Researcher: The target is a bacterial protein with an HxlR-type helix-turn-helix domain. What is its site like?

Modeller: It combines a protruding, largely nonpolar loop, neighbouring strands and several basic side chains. The structures and outcomes here are all computed, with no experimental test behind them.

Researcher: The target sequence is: MKQQCFEDICGCTVESCPITYSMKMIGGKWRPIIIMRIAQNINRFGVLHRGIDGISKNMLTRELRDLEKNDIISRKIYAEIPPRVEYSLTKKGKTLVPVFDMLNDWALDYIK

The starting 72-residue minibinder is: SSKKERVAMRFTSMQEEFLVEEGMSKKGAKAYKKRAAKYLEKQSLKEIIRLFRMFLDNFPPDVDEEDEKLLQ

How do they meet?

Modeller: Three binder helices surround the target's loop from A79 to P83, while the binder's E22 and D57 form salt bridges with the target's R75 and R50. This design is our first baseline.

Researcher: Should I order L to F at position 51, in the binder's third helix?

Modeller: Predicted binding drops. Leucine rests against the target's P82, whereas phenylalanine yields no reliable pose. The ring may be too bulky.

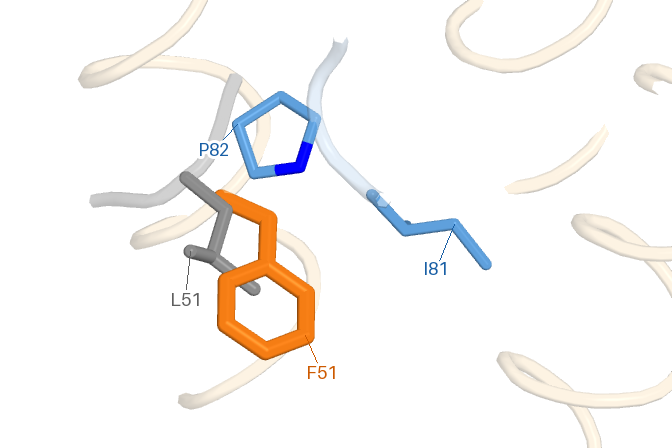
L to F at position 51 beside target I81 and P82, with the old side chain gray, the new orange and the target blue, as in all close-ups. Dashes in these pictures mark polar contacts in a single prediction; the discussion ignores those that don't recur across predictions.

Researcher: Is D to E at position 57, in the same helix, a poorer binder?

Modeller: No, it is predicted to be equivalent. The longer acid adds contact with the target's G46, but either length reaches R50 for the salt bridge.

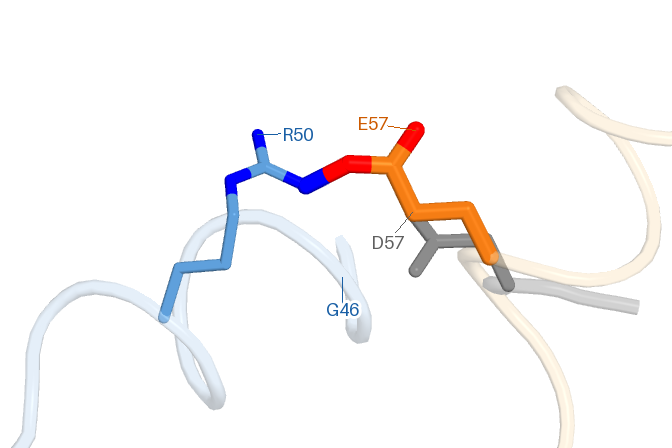
D to E at position 57, with target G46 and R50.

Researcher: Would L to M at position 51 with N to R at position 58 hold more firmly?

Modeller: Less firmly, by prediction. Methionine touches the target's I81 and P82, but binder M54 loses P82. Arginine trades a hydrogen bond to the target's G46 backbone for one to P83 and lies against R84, close to R44. Like-charge repulsion may hurt, though neither mutation is isolated.

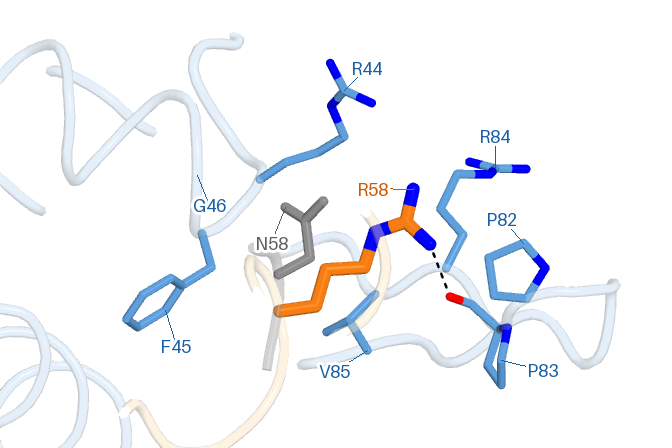
N to R at position 58, with target R44, G46, P83 and R84.

Researcher: Is the binder improved by E to M at position 22, in the first helix?

Modeller: It appears so in the model, and this becomes the baseline. The salt bridge to the target's R75 gives way to a backbone hydrogen bond and packing against R75, while contact with I77 remains. Binder F18 loses the target's P83. Methionine probably suits the strand's nonpolar surface, including arginine's hydrocarbon stem.

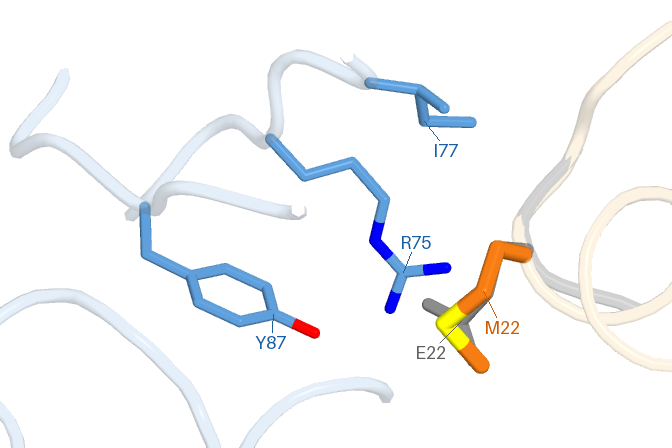
E to M at position 22, the old binder overlaid on the new pose, with target R75 and I77.

Researcher: Does Y to T at position 32, in the second helix, bind better or worse?

Modeller: Worse, in the prediction. Tyrosine covers the target's A79, E80, I81 and P83 and hydrogen-bonds to the E80 backbone. Threonine only grazes A79, apparently too short to replace the ring.

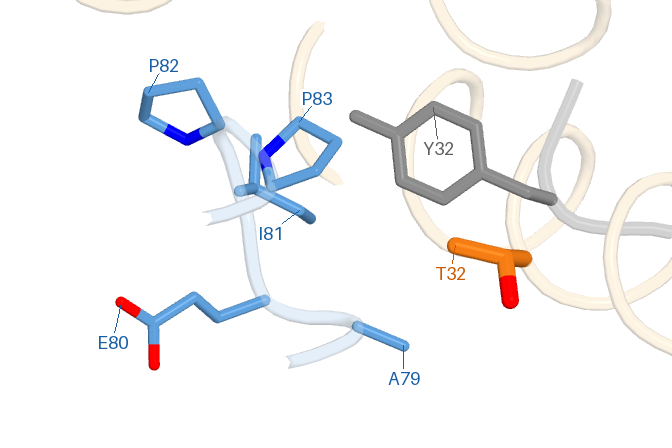
Y to T at position 32, with target A79 to P83.

Researcher: Does L to Y at position 51 weaken binding?

Modeller: Yes, it is expected to. In this baseline, leucine lightly touches the target's I81 and P82; tyrosine brushes only P82. Like phenylalanine, it may fit poorly between helix and loop.

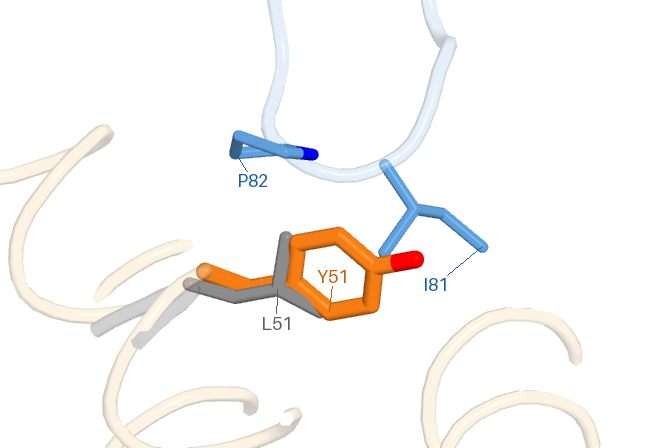
L to Y at position 51, with target I81 and P82.

Researcher: Would L to F at position 19 with M to I at position 22 tighten the hold?

Modeller: No, the modelled hold loosens. Phenylalanine extends leucine's contact with the target's P83 to I77 and A79, and binder F18 gains I77 and P83. Isoleucine keeps I77 but loses both interactions with R75. That loss may outweigh the gains, but the mutations cannot be separated.

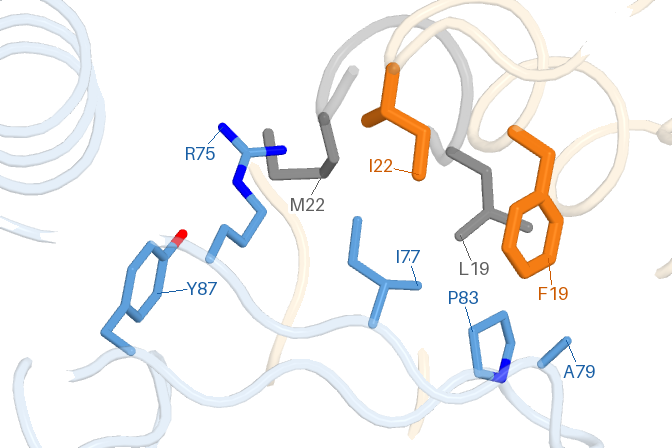
L to F at position 19 and M to I at position 22, with target R75, I77, A79 and P83.

Researcher: Do Q to F at position 15 and R to V at position 35 help?

Modeller: It appears not; predicted binding worsens. In the first helix, phenylalanine adds the target's P82 to glutamine's P83 contact. In the second, valine just skims I81 and cannot make arginine's hydrogen bond to the A79 backbone. Either mutation could be responsible.

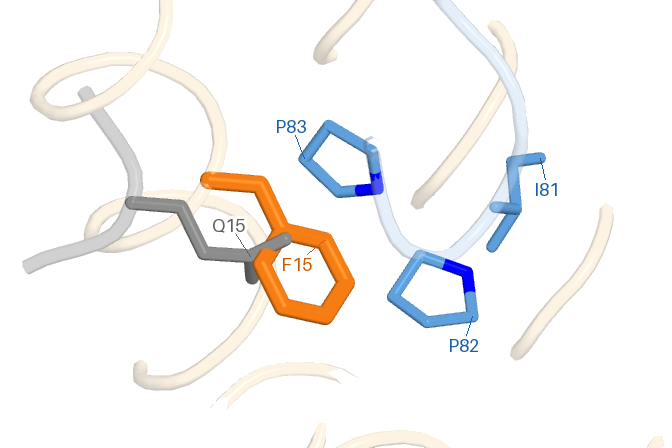
Q to F at position 15, with target I81, P82 and P83.

Researcher: Is F to P at position 59, in the loop after the third helix, worth ordering?

Modeller: Computed binding falls. Phenylalanine lies against the target's P83 and V85; proline only brushes F45, V85 and Y87. Its ring may also restrict the binder's backbone unfavourably.

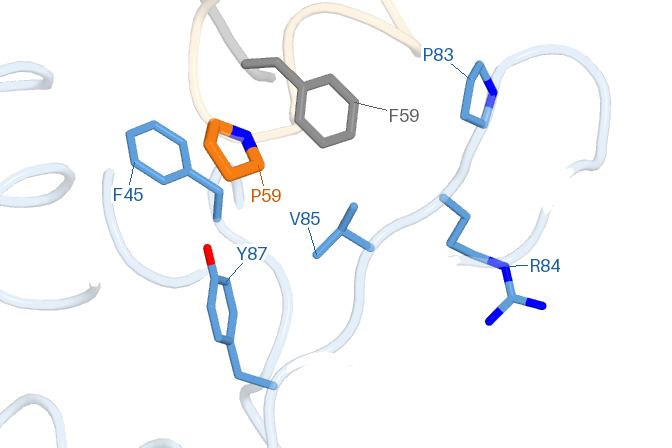
F to P at position 59, with target F45, P83, V85 and Y87.

Researcher: Is G to K at position 28 with F to R at position 59 a poorer candidate?

Modeller: No, the prediction is about level. Position 28, in the second helix, makes no lasting contact either way. Arginine merely grazes the target's F45, while binder F18 and M22 pick up P83 and V85, perhaps compensating for the missing ring.

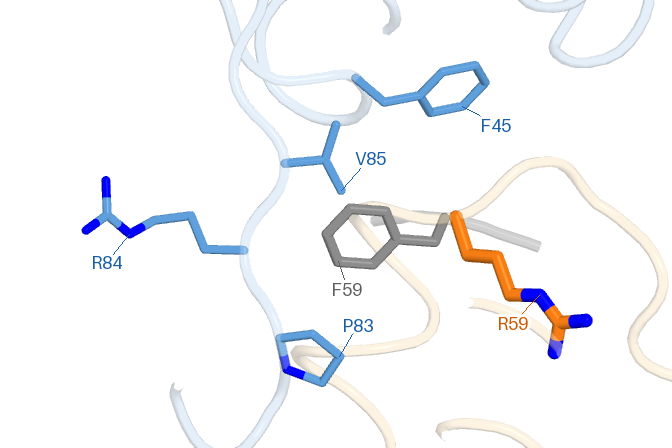
F to R at position 59, with target F45, P83 and V85.

Researcher: Would M to L at position 24 with Y to Q at position 39 grip more firmly?

Modeller: Less firmly, the model says. Position 24, in a binder loop, loses its faint touch on the target's I77. Glutamine, in the second helix, still meets I81, as tyrosine does. These small contact changes do not clearly explain the drop.

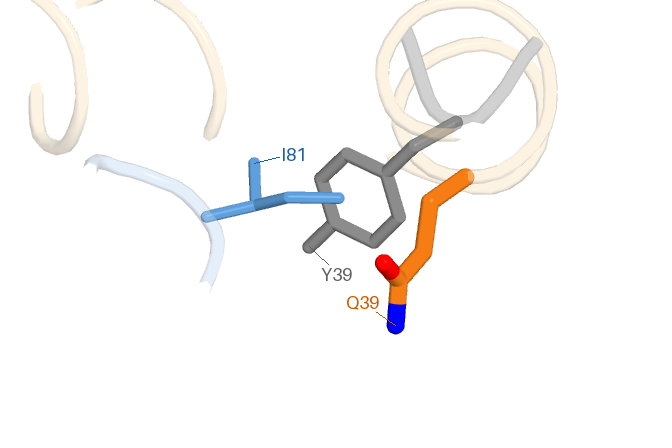
Y to Q at position 39, with target I81.

Researcher: Does F to S at position 55, in the third helix, improve things?

Modeller: It appears not; predicted binding is much the same. Serine keeps the target's P82 but loses P83. Binder F11, M22 and N58 gain contacts with the target's I81, V85 and R44 respectively, possibly offsetting that.

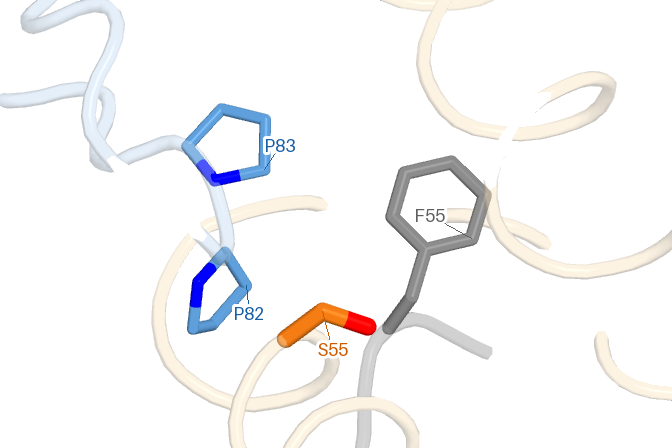
F to S at position 55, with target P82 and P83.

Researcher: Should I order A to R at position 36, in the second helix?

Modeller: Predicted binding drops sharply. Alanine sits against the target's I81, and with arginine the model finds no dependable pose. There is probably no room for a long, charged side chain.

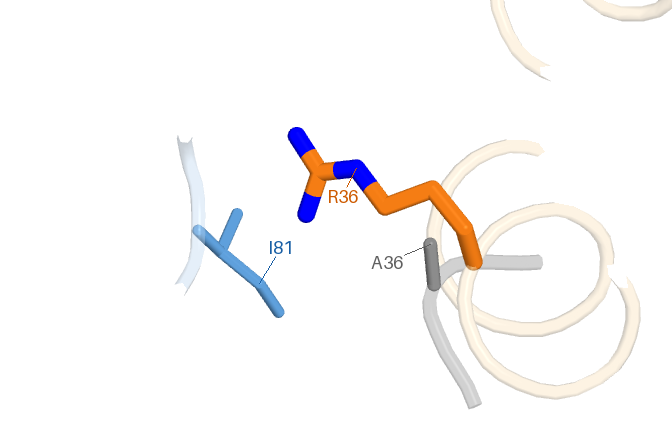
A to R at position 36, with target I81.

Researcher: Is E to D at position 21 with N to D at position 58 a weaker binder?

Modeller: No, it is predicted to be stronger and becomes the baseline. In the first helix, position 21 swaps a slight touch on the target's R75 for a salt bridge and backbone hydrogen bond with R65. Position 58 goes from skimming the target's F45, G46 and R50 to a salt bridge and packing with R44, plus a hydrogen bond to the G46 backbone. Both acids complement arginines, so neither gets sole credit.

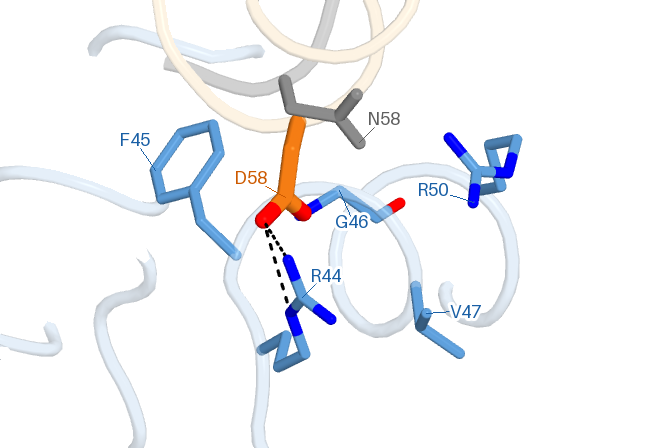
N to D at position 58, with target R44, G46 and R50.

Researcher: Would F to Y at position 18 with F to Q at position 55 hold more firmly?

Modeller: About as firmly, by prediction. Either ring at 18 meets the target's V85. Glutamine keeps P82 and loses P83, as serine does, suggesting that 55 needs no ring. Binder F59 also leaves the target's R84 and V85 and gains a backbone hydrogen bond with K57.

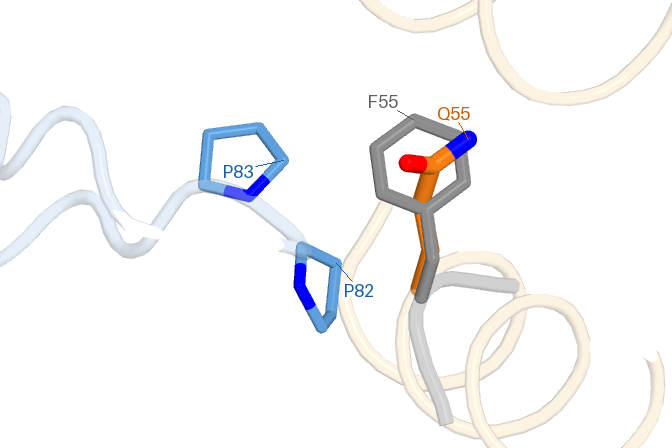
F to Q at position 55, with target P82 and P83.

Researcher: Is L to E at position 19, in the first helix, an improvement?

Modeller: It appears not; modelled binding worsens. Leucine's contact with the target's P83 vanishes, probably because an acid suits that nonpolar surface poorly. Despite gains elsewhere, the same helix loses its V85 packing, R65 salt bridge and R75 hydrogen bond.

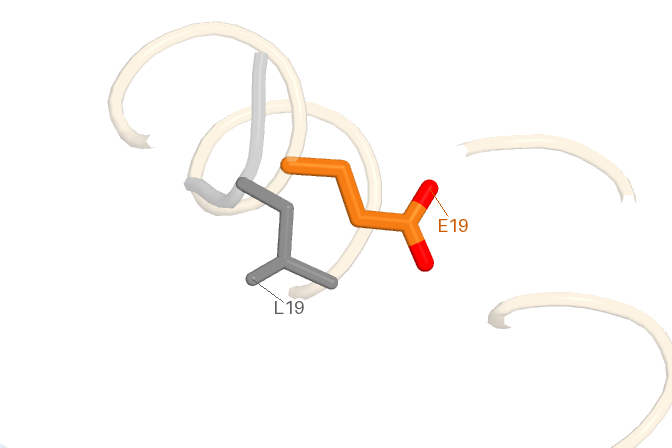
L to E at position 19, the old binder overlaid on the new pose, with no target residue near enough to draw.

Researcher: Does F to Q at position 59 bind better or worse?

Modeller: Far better, in the prediction, making it the baseline. Packing against the target's P83, R84 and V85 is replaced by a backbone hydrogen bond with K57. Binder D62 gains a salt bridge to that lysine, though D58 loses a hydrogen bond to G46. Glutamine may let the binder's loop settle against K57. Removing the ring is evidently not enough, given proline and arginine on an earlier baseline.

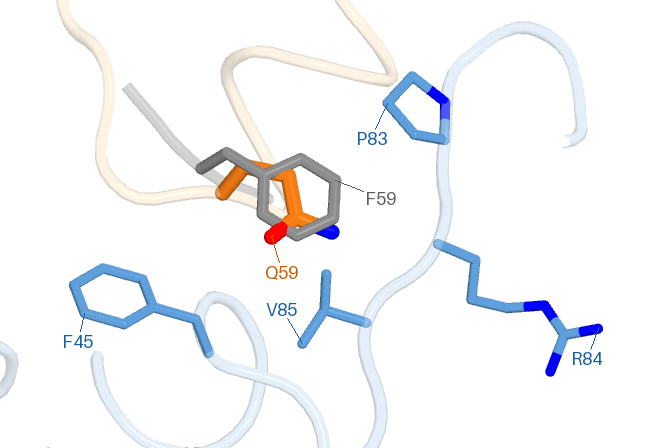
F to Q at position 59, with target F45, P83, R84 and V85.

Researcher: Is A to R at position 36 with D to S at position 58 a poorer binder?

Modeller: Yes, far poorer by prediction. No trustworthy pose remains in place of alanine's contact with the target's I81 and aspartate's with R44 and G46. Arginine alone has a similar effect earlier, so serine's share is unknown.

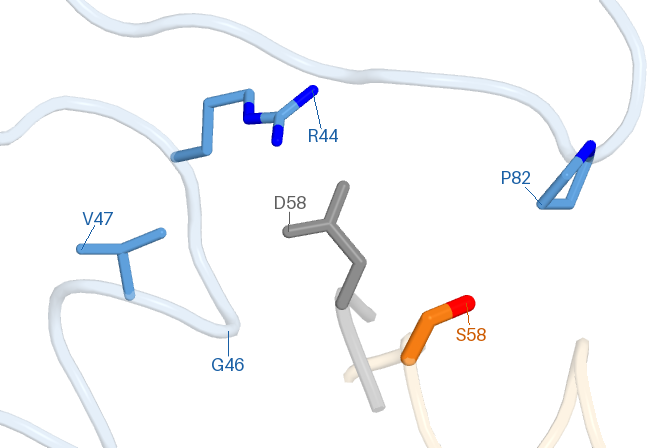
D to S at position 58, with target R44 and G46.

Researcher: Which design is best overall?

Modeller: The one carrying D21, M22, D58 and Q59. It is predicted to bind far better than the start, with a confidently modelled interface.

Its sequence is: SSKKERVAMRFTSMQEEFLVDMGMSKKGAKAYKKRAAKYLEKQSLKEIIRLFRMFLDDQPPDVDEEDEKLLQ

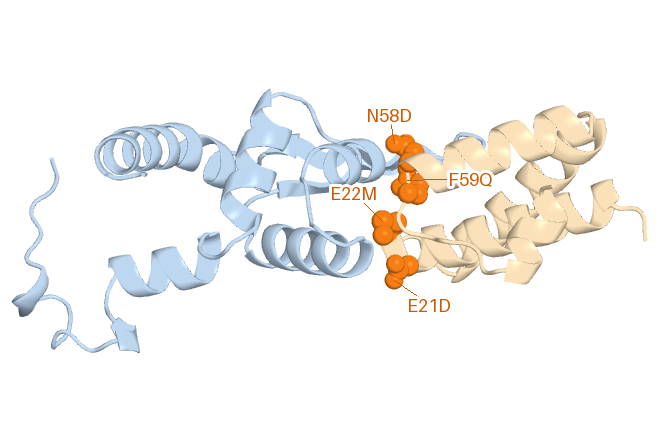
The final complex, target pale blue and binder pale orange, with side chains that differ from the start as orange spheres.

Researcher: What does this target want from a binder?

Modeller: The predictions favor a close, mostly nonpolar fit around the target's I81, P82 and P83: binder Y32 for coverage and a hydrogen bond, a small A36, and leucines at 19 and 51. They favor methionine at binder position 22 against the target's R75 and I77. Around the edge, they favor aspartates at 21 and 58, as a pair, facing the target's R65 and R44, and glutamine at 59, with binder D62 reaching K57. Binder position 55 tolerates polar residues, and 57 takes either acid. They argue against arginine at 36, aromatic rings at 51, a short side chain at 32, an acid at 19 and proline at 59.